The target was the colicin E5-related ribonuclease of Streptococcus ruminantium.

Target sequence: VPLIPIVQAGAAAFAGYQYSKYSSSVPTGNGAKWGSSKSPISSKLVFGSETKSAAKLERQMKQRGWSEELIKTIVDSPYTTREGKNLSTGNSATTYHDIYGRYVIVDDVTKEIVQISNRYDANWKPDRHIQNPYSP

Starting minibinder sequence: GEGEGDKEKRSKEFMKKYKELAKDEKIMKQLTKLAIANVLKDTKSKKRFMRQSKRVARKNKVEEKYIEGFVLWAMDQFKAAMAQ

Computed backbone of the complex, before any changes:
């Protein structure tokens, strides 16, 4: 088994690589694994709707540190969930949290992405209509 | 509550600050050593990295309001780099 790739990274080279990659484009992780899961909820997610356009969602994802892969991961493997409501549709919605309290809210019927937190803002407060949000 | 415009401005401010901090060789060398030592494969190792990295940030006089977000951001960058 080869050595872990990070052995080659010096602090300056690693920081420069990450800075360049982060500042110019979204991360491009795509490590799919064979036979690893059932038909996940994430395969039915809708990225963009009449309530929140695809362009607006994409802008928020970039500003708040989310990718489609990260959203799919937290929806398929949350640390915990909370019930809520998508006020635009009247449908029930589920808030999917990771262990750090970051979250994605999904409409349970339409599967549209209702809201995403900022992954890198420890003072991010959920909207008041989110019931009993997880706080680590 | 904070309005949407204010949250968007804070998000841009925080990201700008994290990019500035990432250019600091002293902090990044220390965080890189911690990422290597903890390997970041499971919840226990990620929690240990978070705790240790917050101490490094405080020792290097990073303002408290940026510390947790910066360390979370750095952990995600290290995880992405290790997955390549």
């Amino acid at each position: 088994v080869p050595l872990i790739p990070i052995v080659q990274a010096g602090a300056a080279a690693f920081a420069g690589y990450q800075y360049s990659k982060y500042s110019s484009s979204v991360p491009t992780g795509n490590g799919a694994k064979w036979g690893s899961s059932k038909s996940p909820i994430s395969s039915k997610l809708v990225f963009g709707s009449e309530t929140k356009s695809a362009a607006k969602l994409e802008r928020q994802m970039k500003q708040r540190g989310w990718s489609e892969e990260l959203i799919k991961t937290i929806v398929d493997s949350p640390y915990t969930t909370r019930e809520g409501k998508n006020l635009s549709t009247g449908n029930s919605a589920t808030t999917y949290h990771d262990i750090y309290g970051r979250y994605v809210i999904v409409d349970d019927v339409t599967k549209e992405i209702v809201q995403i937190s900022n992954r890198y803002d420890a003072n991010w407060k959920p909207d008041r209509h989110i019931q009993n949000p997880y706080s680590p | 509550g904070e309005g949407e415009g204010d949250k968007e401005k804070r998000s841009k401010e925080f990201m700008k600050k994290y990019k500035e901090l990432a250019k600091d060789e002293k902090i990044m060398k220390q965080l890189t050593k911690l990422a290597i030592a903890n390997v970041l494969k499971d919840t226990k190792s990620k929690k240990r990295f978070m705790r240790q990295s917050k101490r490094v940030a405080r020792k290097n006089k990073v303002e408290e309001k940026y510390i947790e977000g910066f360390v979370l951001w750095a952990m995600d960058q290290f995880k992405a780099a290790m997955a390549q």

All structures and binding outcomes described here were computed, and none was measured.

The first candidate, Tyr18Asp, changed a residue in the binder's first helix that lay against target Tyr120 and hydrogen-bonded to its backbone. Owing to this change, the predicted complex weakened greatly from the starting design, which remained the reference. No reliable pose emerged. Aspartate was probably too short to reach that backbone, and it offered no ring for packing.

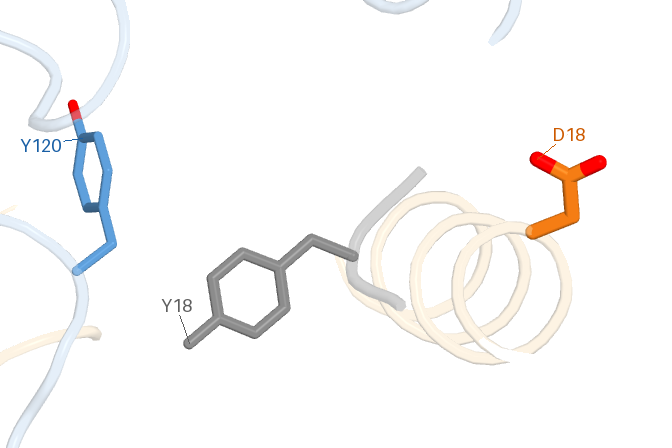
Tyr18Asp overlaid on the reference pose at target Tyr120, with the old side chain gray, the new one orange and target residues blue. The close-ups each come from a single predicted structure, whose polar contacts are dashed; the text follows the consensus of the predictions, so the two can differ.

Arg10Lys, in the same helix, replaced an arginine that rested on target Asp121 and formed a salt bridge with it. For this variant, the interface was predicted to bind worse. Lysine found no lasting partner, and as the binder shifted, its Lys7 lost a hydrogen bond to the backbone of target Lys125. Positive charge alone seemed insufficient without arginine's reach and broad guanidinium group.

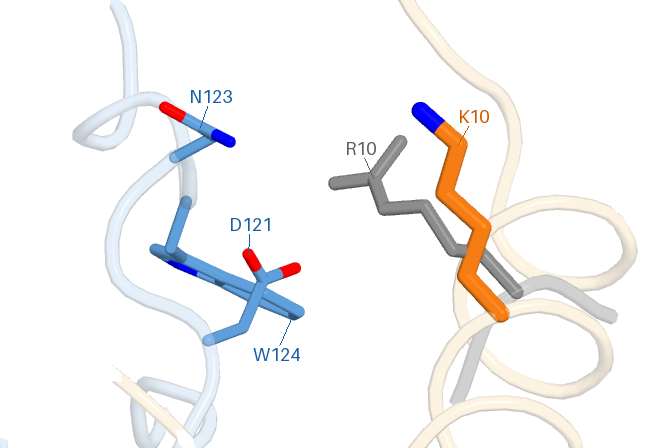
Arg10Lys beside target Asp121, Asn123 and Trp124.

Gln84Phe altered the binder's last residue, which packed against and hydrogen-bonded to target Tyr17. In this variant, the binder's modelled hold was much weaker. It could not be placed with confidence. Phenylalanine could not supply the side-chain hydrogen bond and may have left a hydrophobic ring poorly buried.

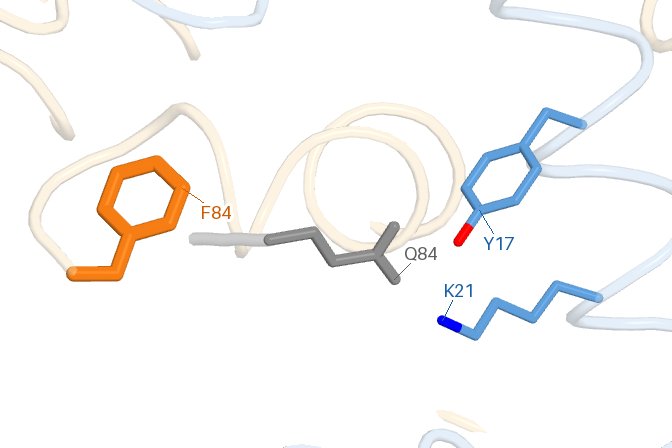
Gln84Phe overlaid on the reference pose near target Tyr17 and Lys21.

Lys46Glu reversed a charge in the binder's third helix, where the lysine only grazed target Tyr100. With the glutamate in place, predicted binding rose, and this candidate became the reference. The pose moved, but Glu46 made no consistent contact that would explain the gain. Less positive charge may have suited a binding site rich in arginine.

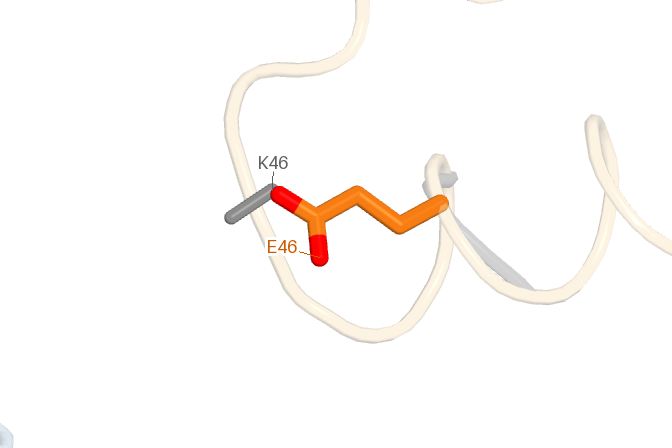
Lys46Glu with the old binder overlaid on the new pose and no target residue close enough to draw.

Glu68Lys made the opposite reversal in the fourth helix, at a residue resting on target Ala122. The computed bond with the target was weaker than in the reference. Lysine kept the Ala122 contact, and the shifted binder even added contacts with target Ile99, Tyr100 and Pro136. A positive charge near target Arg102 may have cost more than these returned.

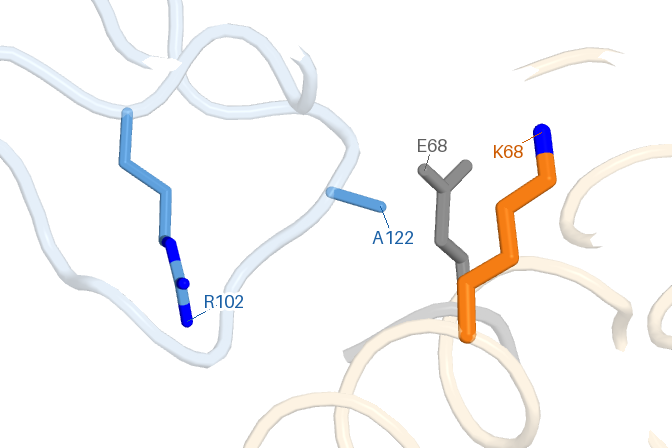
Glu68Lys near target Arg102 and Ala122.

Gly69Ala added a methyl group to the next residue of that helix, which just brushed target Tyr120. Owing to this small addition, the modelled complex weakened sharply. The binder moved, leaving alanine in only glancing contact with target Tyr120, Asp121 and Ala122. The helix probably approached this loop too closely to admit a side chain.

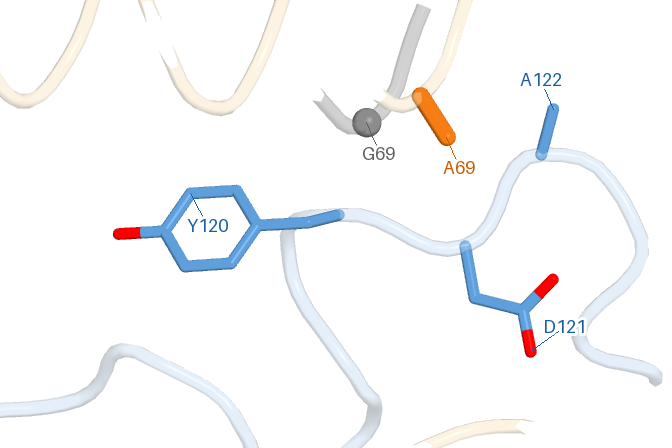
Gly69Ala facing target Tyr120, Asp121 and Ala122.

Gly69Glu put a longer, charged side chain at the same spot beside target Tyr120. For this variant, the interface was expected to bind far worse. No dependable pose was found. Crowding would account for both replacements of the glycine, with repulsion from target Asp121 a possible extra cost here.

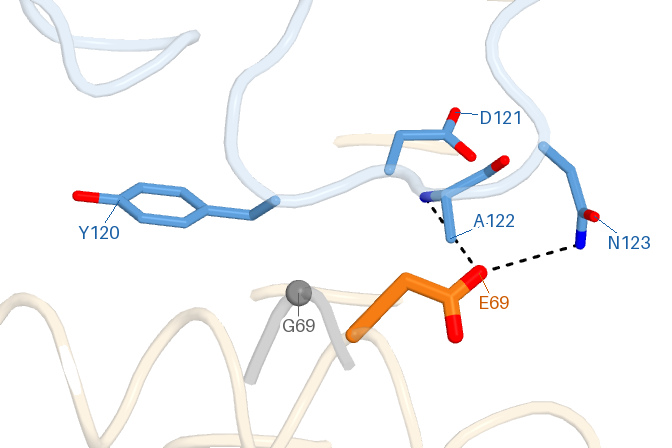
Gly69Glu beside target Tyr120, Asp121, Ala122 and Asn123.

Lys47Glu changed a third-helix residue that, in the reference, made only slight contact with target Tyr100. The binder's predicted hold was essentially unchanged, and the lysine was kept. Despite a shift in pose, glutamate skimmed the same tyrosine. Charge appeared to matter little here, so the benefit seen at position 46 did not extend to its neighbor.

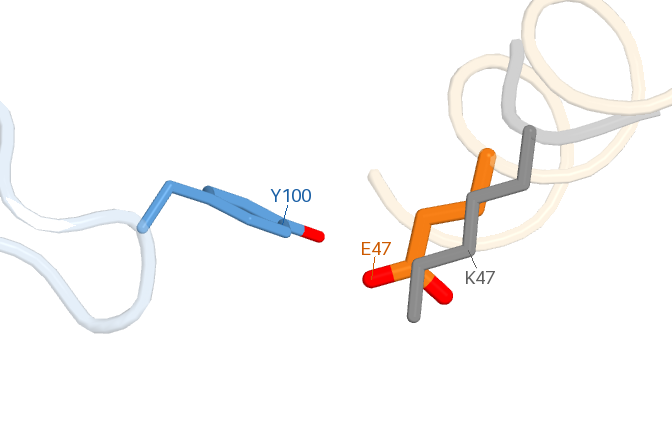
Lys47Glu near target Tyr100.

Phe78Asp replaced a fourth-helix ring that had packed on target Phe14 in the starting design but had no regular partner in the reference. With aspartate in place, computed binding fell steeply. The binder had no well-defined placement. Lost contacts could not explain this, though the ring may have supported the binder's own fold, a role a small charged group would fill poorly.

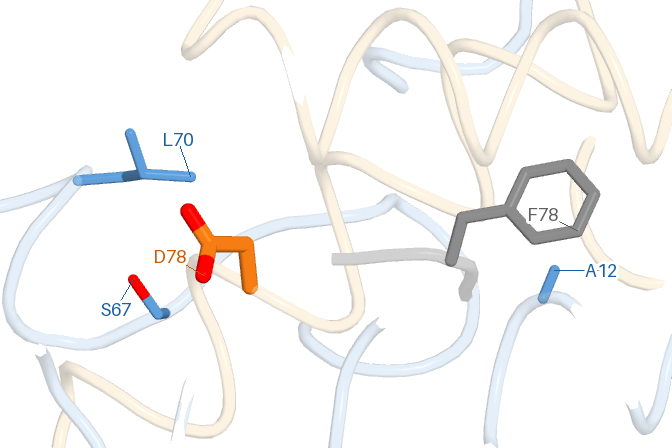
Phe78Asp overlaid on the reference pose near target Ala12, Ser67 and Leu70.

Lys33Ser shortened a second-helix side chain that had no stable contact with the target. The predicted bond was about as strong as in the reference, and the change was not carried forward. The pose shifted and serine likewise found no partner, suggesting that neither length nor charge mattered much there.

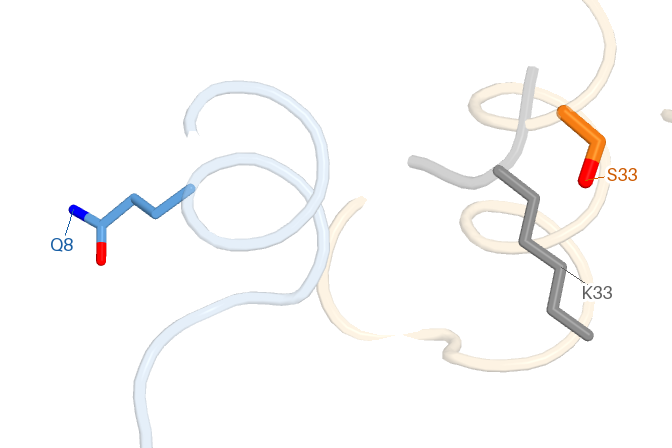
Lys33Ser near target Gln8.

Glu2Asn removed a negative charge from the binder's N-terminal loop, at a residue with no persistent target contact. Owing to this change, the predicted complex weakened. The binder shifted and asparagine also stayed unengaged, so contacts gave no explanation. A longer-range electrostatic effect was possible.

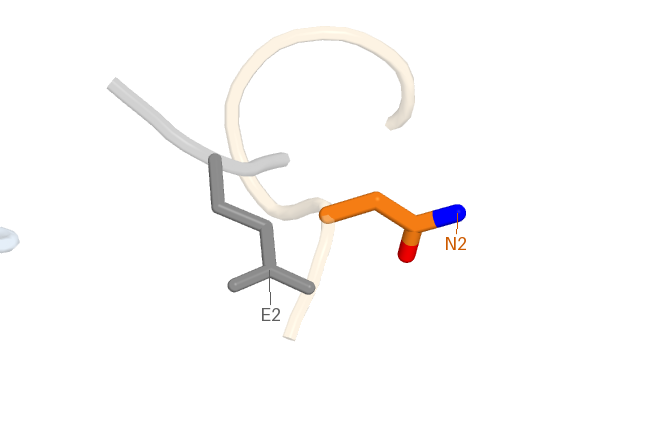
Glu2Asn with the old binder overlaid on the new pose and no target residue within drawing range.

Arg10Met placed a long, uncharged side chain where the binder's arginine formed its salt bridge with target Asp121. For this variant, the modelled interface bound worse. Methionine held no contact, and a new hydrogen bond from binder Glu8 to target Gln60 in the shifted pose did not compensate. Together with the lysine result, this suggested that the site needed arginine's charge and shape together.

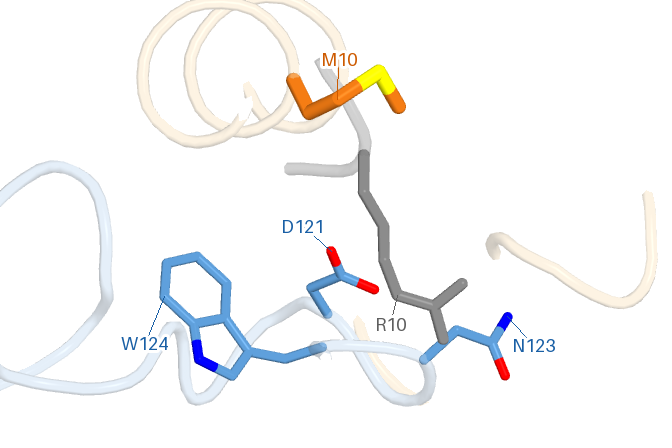
Arg10Met beside target Asp121, Asn123 and Trp124.

Lys65Glu reversed the charge of a fourth-helix residue that did not consistently touch the target. In this variant, the binder's expected hold was far weaker. No trustworthy pose remained, and the contacts offered no reason. With binder Glu63, Glu64 and Glu68 close by, another acid may have destabilized the helix.

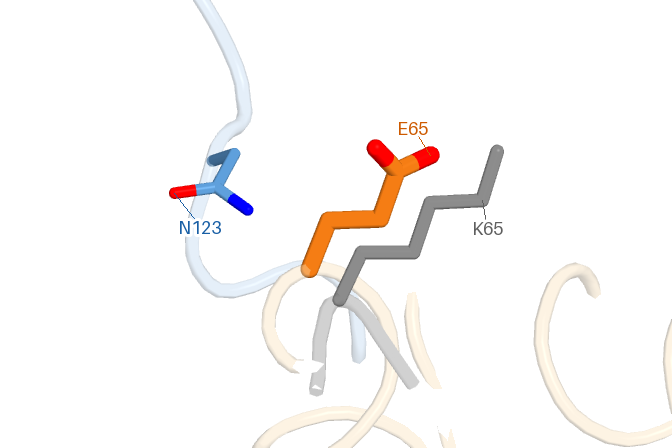
Lys65Glu overlaid on the reference pose near target Asn123.

Asp76Glu lengthened a fourth-helix acid that formed a salt bridge with target Arg119 and both hydrogen-bonded to and lay against target Tyr120. With the extra methylene in place, predicted binding fell heavily. Yet glutamate kept those interactions and reached target Arg102 too, while binder Lys7 paired with target Asp127. The contacts alone did not account for the loss. The pose moved, so the longer side chain may have held the helix at a less favorable distance.

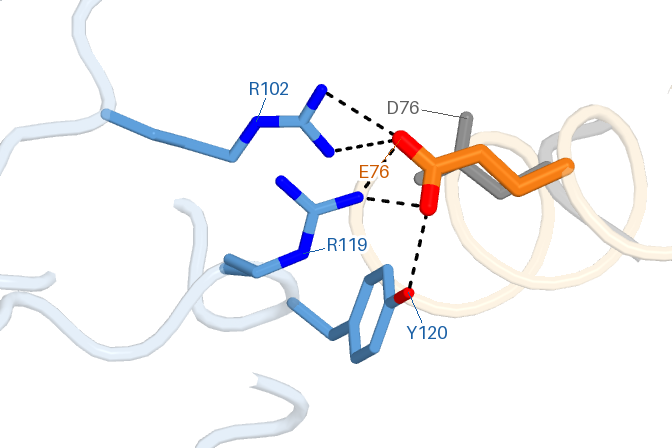
Asp76Glu at target Arg102, Arg119 and Tyr120, with the old binder overlaid on the new pose.

Leu72Met, one turn earlier in that helix, changed a leucine that sat against target Tyr120. The computed bond was stronger than in the reference, and this candidate took its place, carrying Lys46Glu with it. Methionine packed against target Tyr100, Arg102 and Tyr120 together, and the adjusted pose brought binder Lys12 onto target Gln63. A flexible, unbranched side chain probably fitted between the two tyrosines better than leucine did.

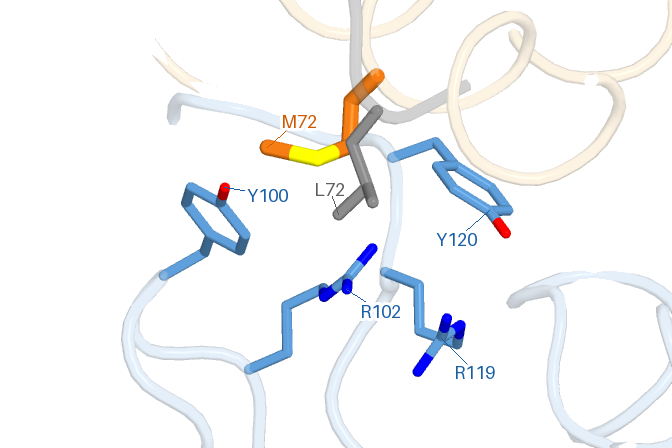
Leu72Met among target Tyr100, Arg102, Arg119 and Tyr120.

Glu68Lys was then tried on the new reference, where the glutamate still rested on target Ala122. Owing to this change, the modelled complex weakened greatly. Lysine again kept that contact, but the binder shifted. It gained some packing elsewhere while its Lys12 left target Gln63, its Thr43 left target Ile99, and its Glu46 lost the hydrogen bond it had by then formed with target Tyr100. Losses on both backgrounds suggested that positive charge was unwelcome here.

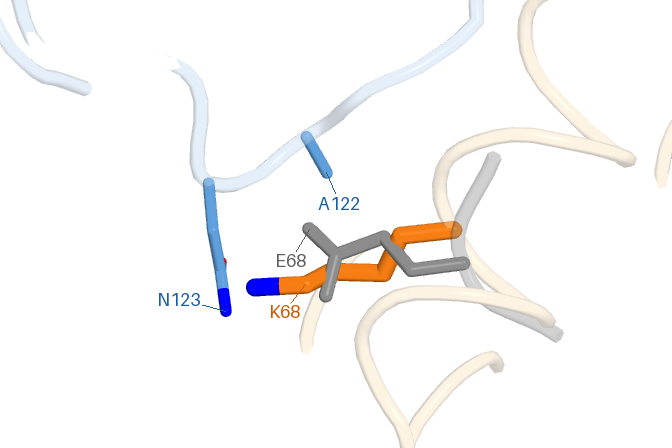
Glu68Lys near target Ala122 and Asn123.

Gln77Pro introduced proline into the fourth helix, at a residue that lightly touched target Pro27. For this variant, the interface was predicted to bind much worse. Proline had no sustained contact, and although the binder picked up other contacts as it moved, its Met75 and Asp76 no longer packed on target Tyr100 and Tyr120, respectively. Lacking a backbone amide hydrogen, proline probably distorted the helix beside these residues.

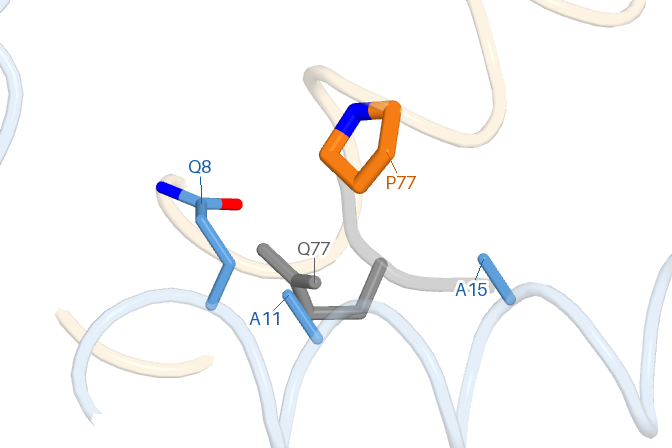
Gln77Pro near target Gln8, Ala11 and Ala15, with the old binder overlaid on the new pose.

The best design overall was Lys46Glu+Leu72Met, with a confidently modelled interface and far better predicted binding than the starting design.

Final sequence: GEGEGDKEKRSKEFMKKYKELAKDEKIMKQLTKLAIANVLKDTKSEKRFMRQSKRVARKNKVEEKYIEGFVMWAMDQFKAAMAQ

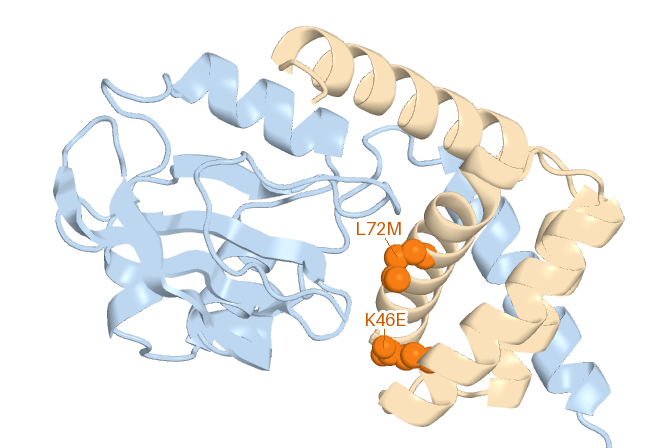
The final complex, with the target pale blue, the binder pale orange and the changed side chains as orange spheres.

The predictions favored a binder built around target Arg119 to Ala122 and the nearby Tyr100 and Arg102. On the binder's first helix, this meant tyrosine at 18 to pack on Tyr120 and bond to its backbone, and arginine at 10 to pair with Asp121. On the fourth, it meant glycine at 69 for close approach, a flexible hydrophobic methionine at 72 between the tyrosines, and a short acid at 76 facing Arg102 and Arg119. Glutamate was preferred to lysine at binder positions 46 and 68. Binder Lys7, Phe14, Trp73 and Met75 also contacted the target in the final model, but were never varied.

The predictions argued against a side chain at binder position 69, a longer acid at 76, proline at 77 and an aromatic replacement for Gln84. They also favored keeping binder Glu2, Lys65 and Phe78 despite their lack of regular target contact, whereas positions 33 and 47 tolerated the changes tried. Neither added negative charge nor added contacts reliably improved predicted binding, which seemed to depend more on a close fit around target Tyr120.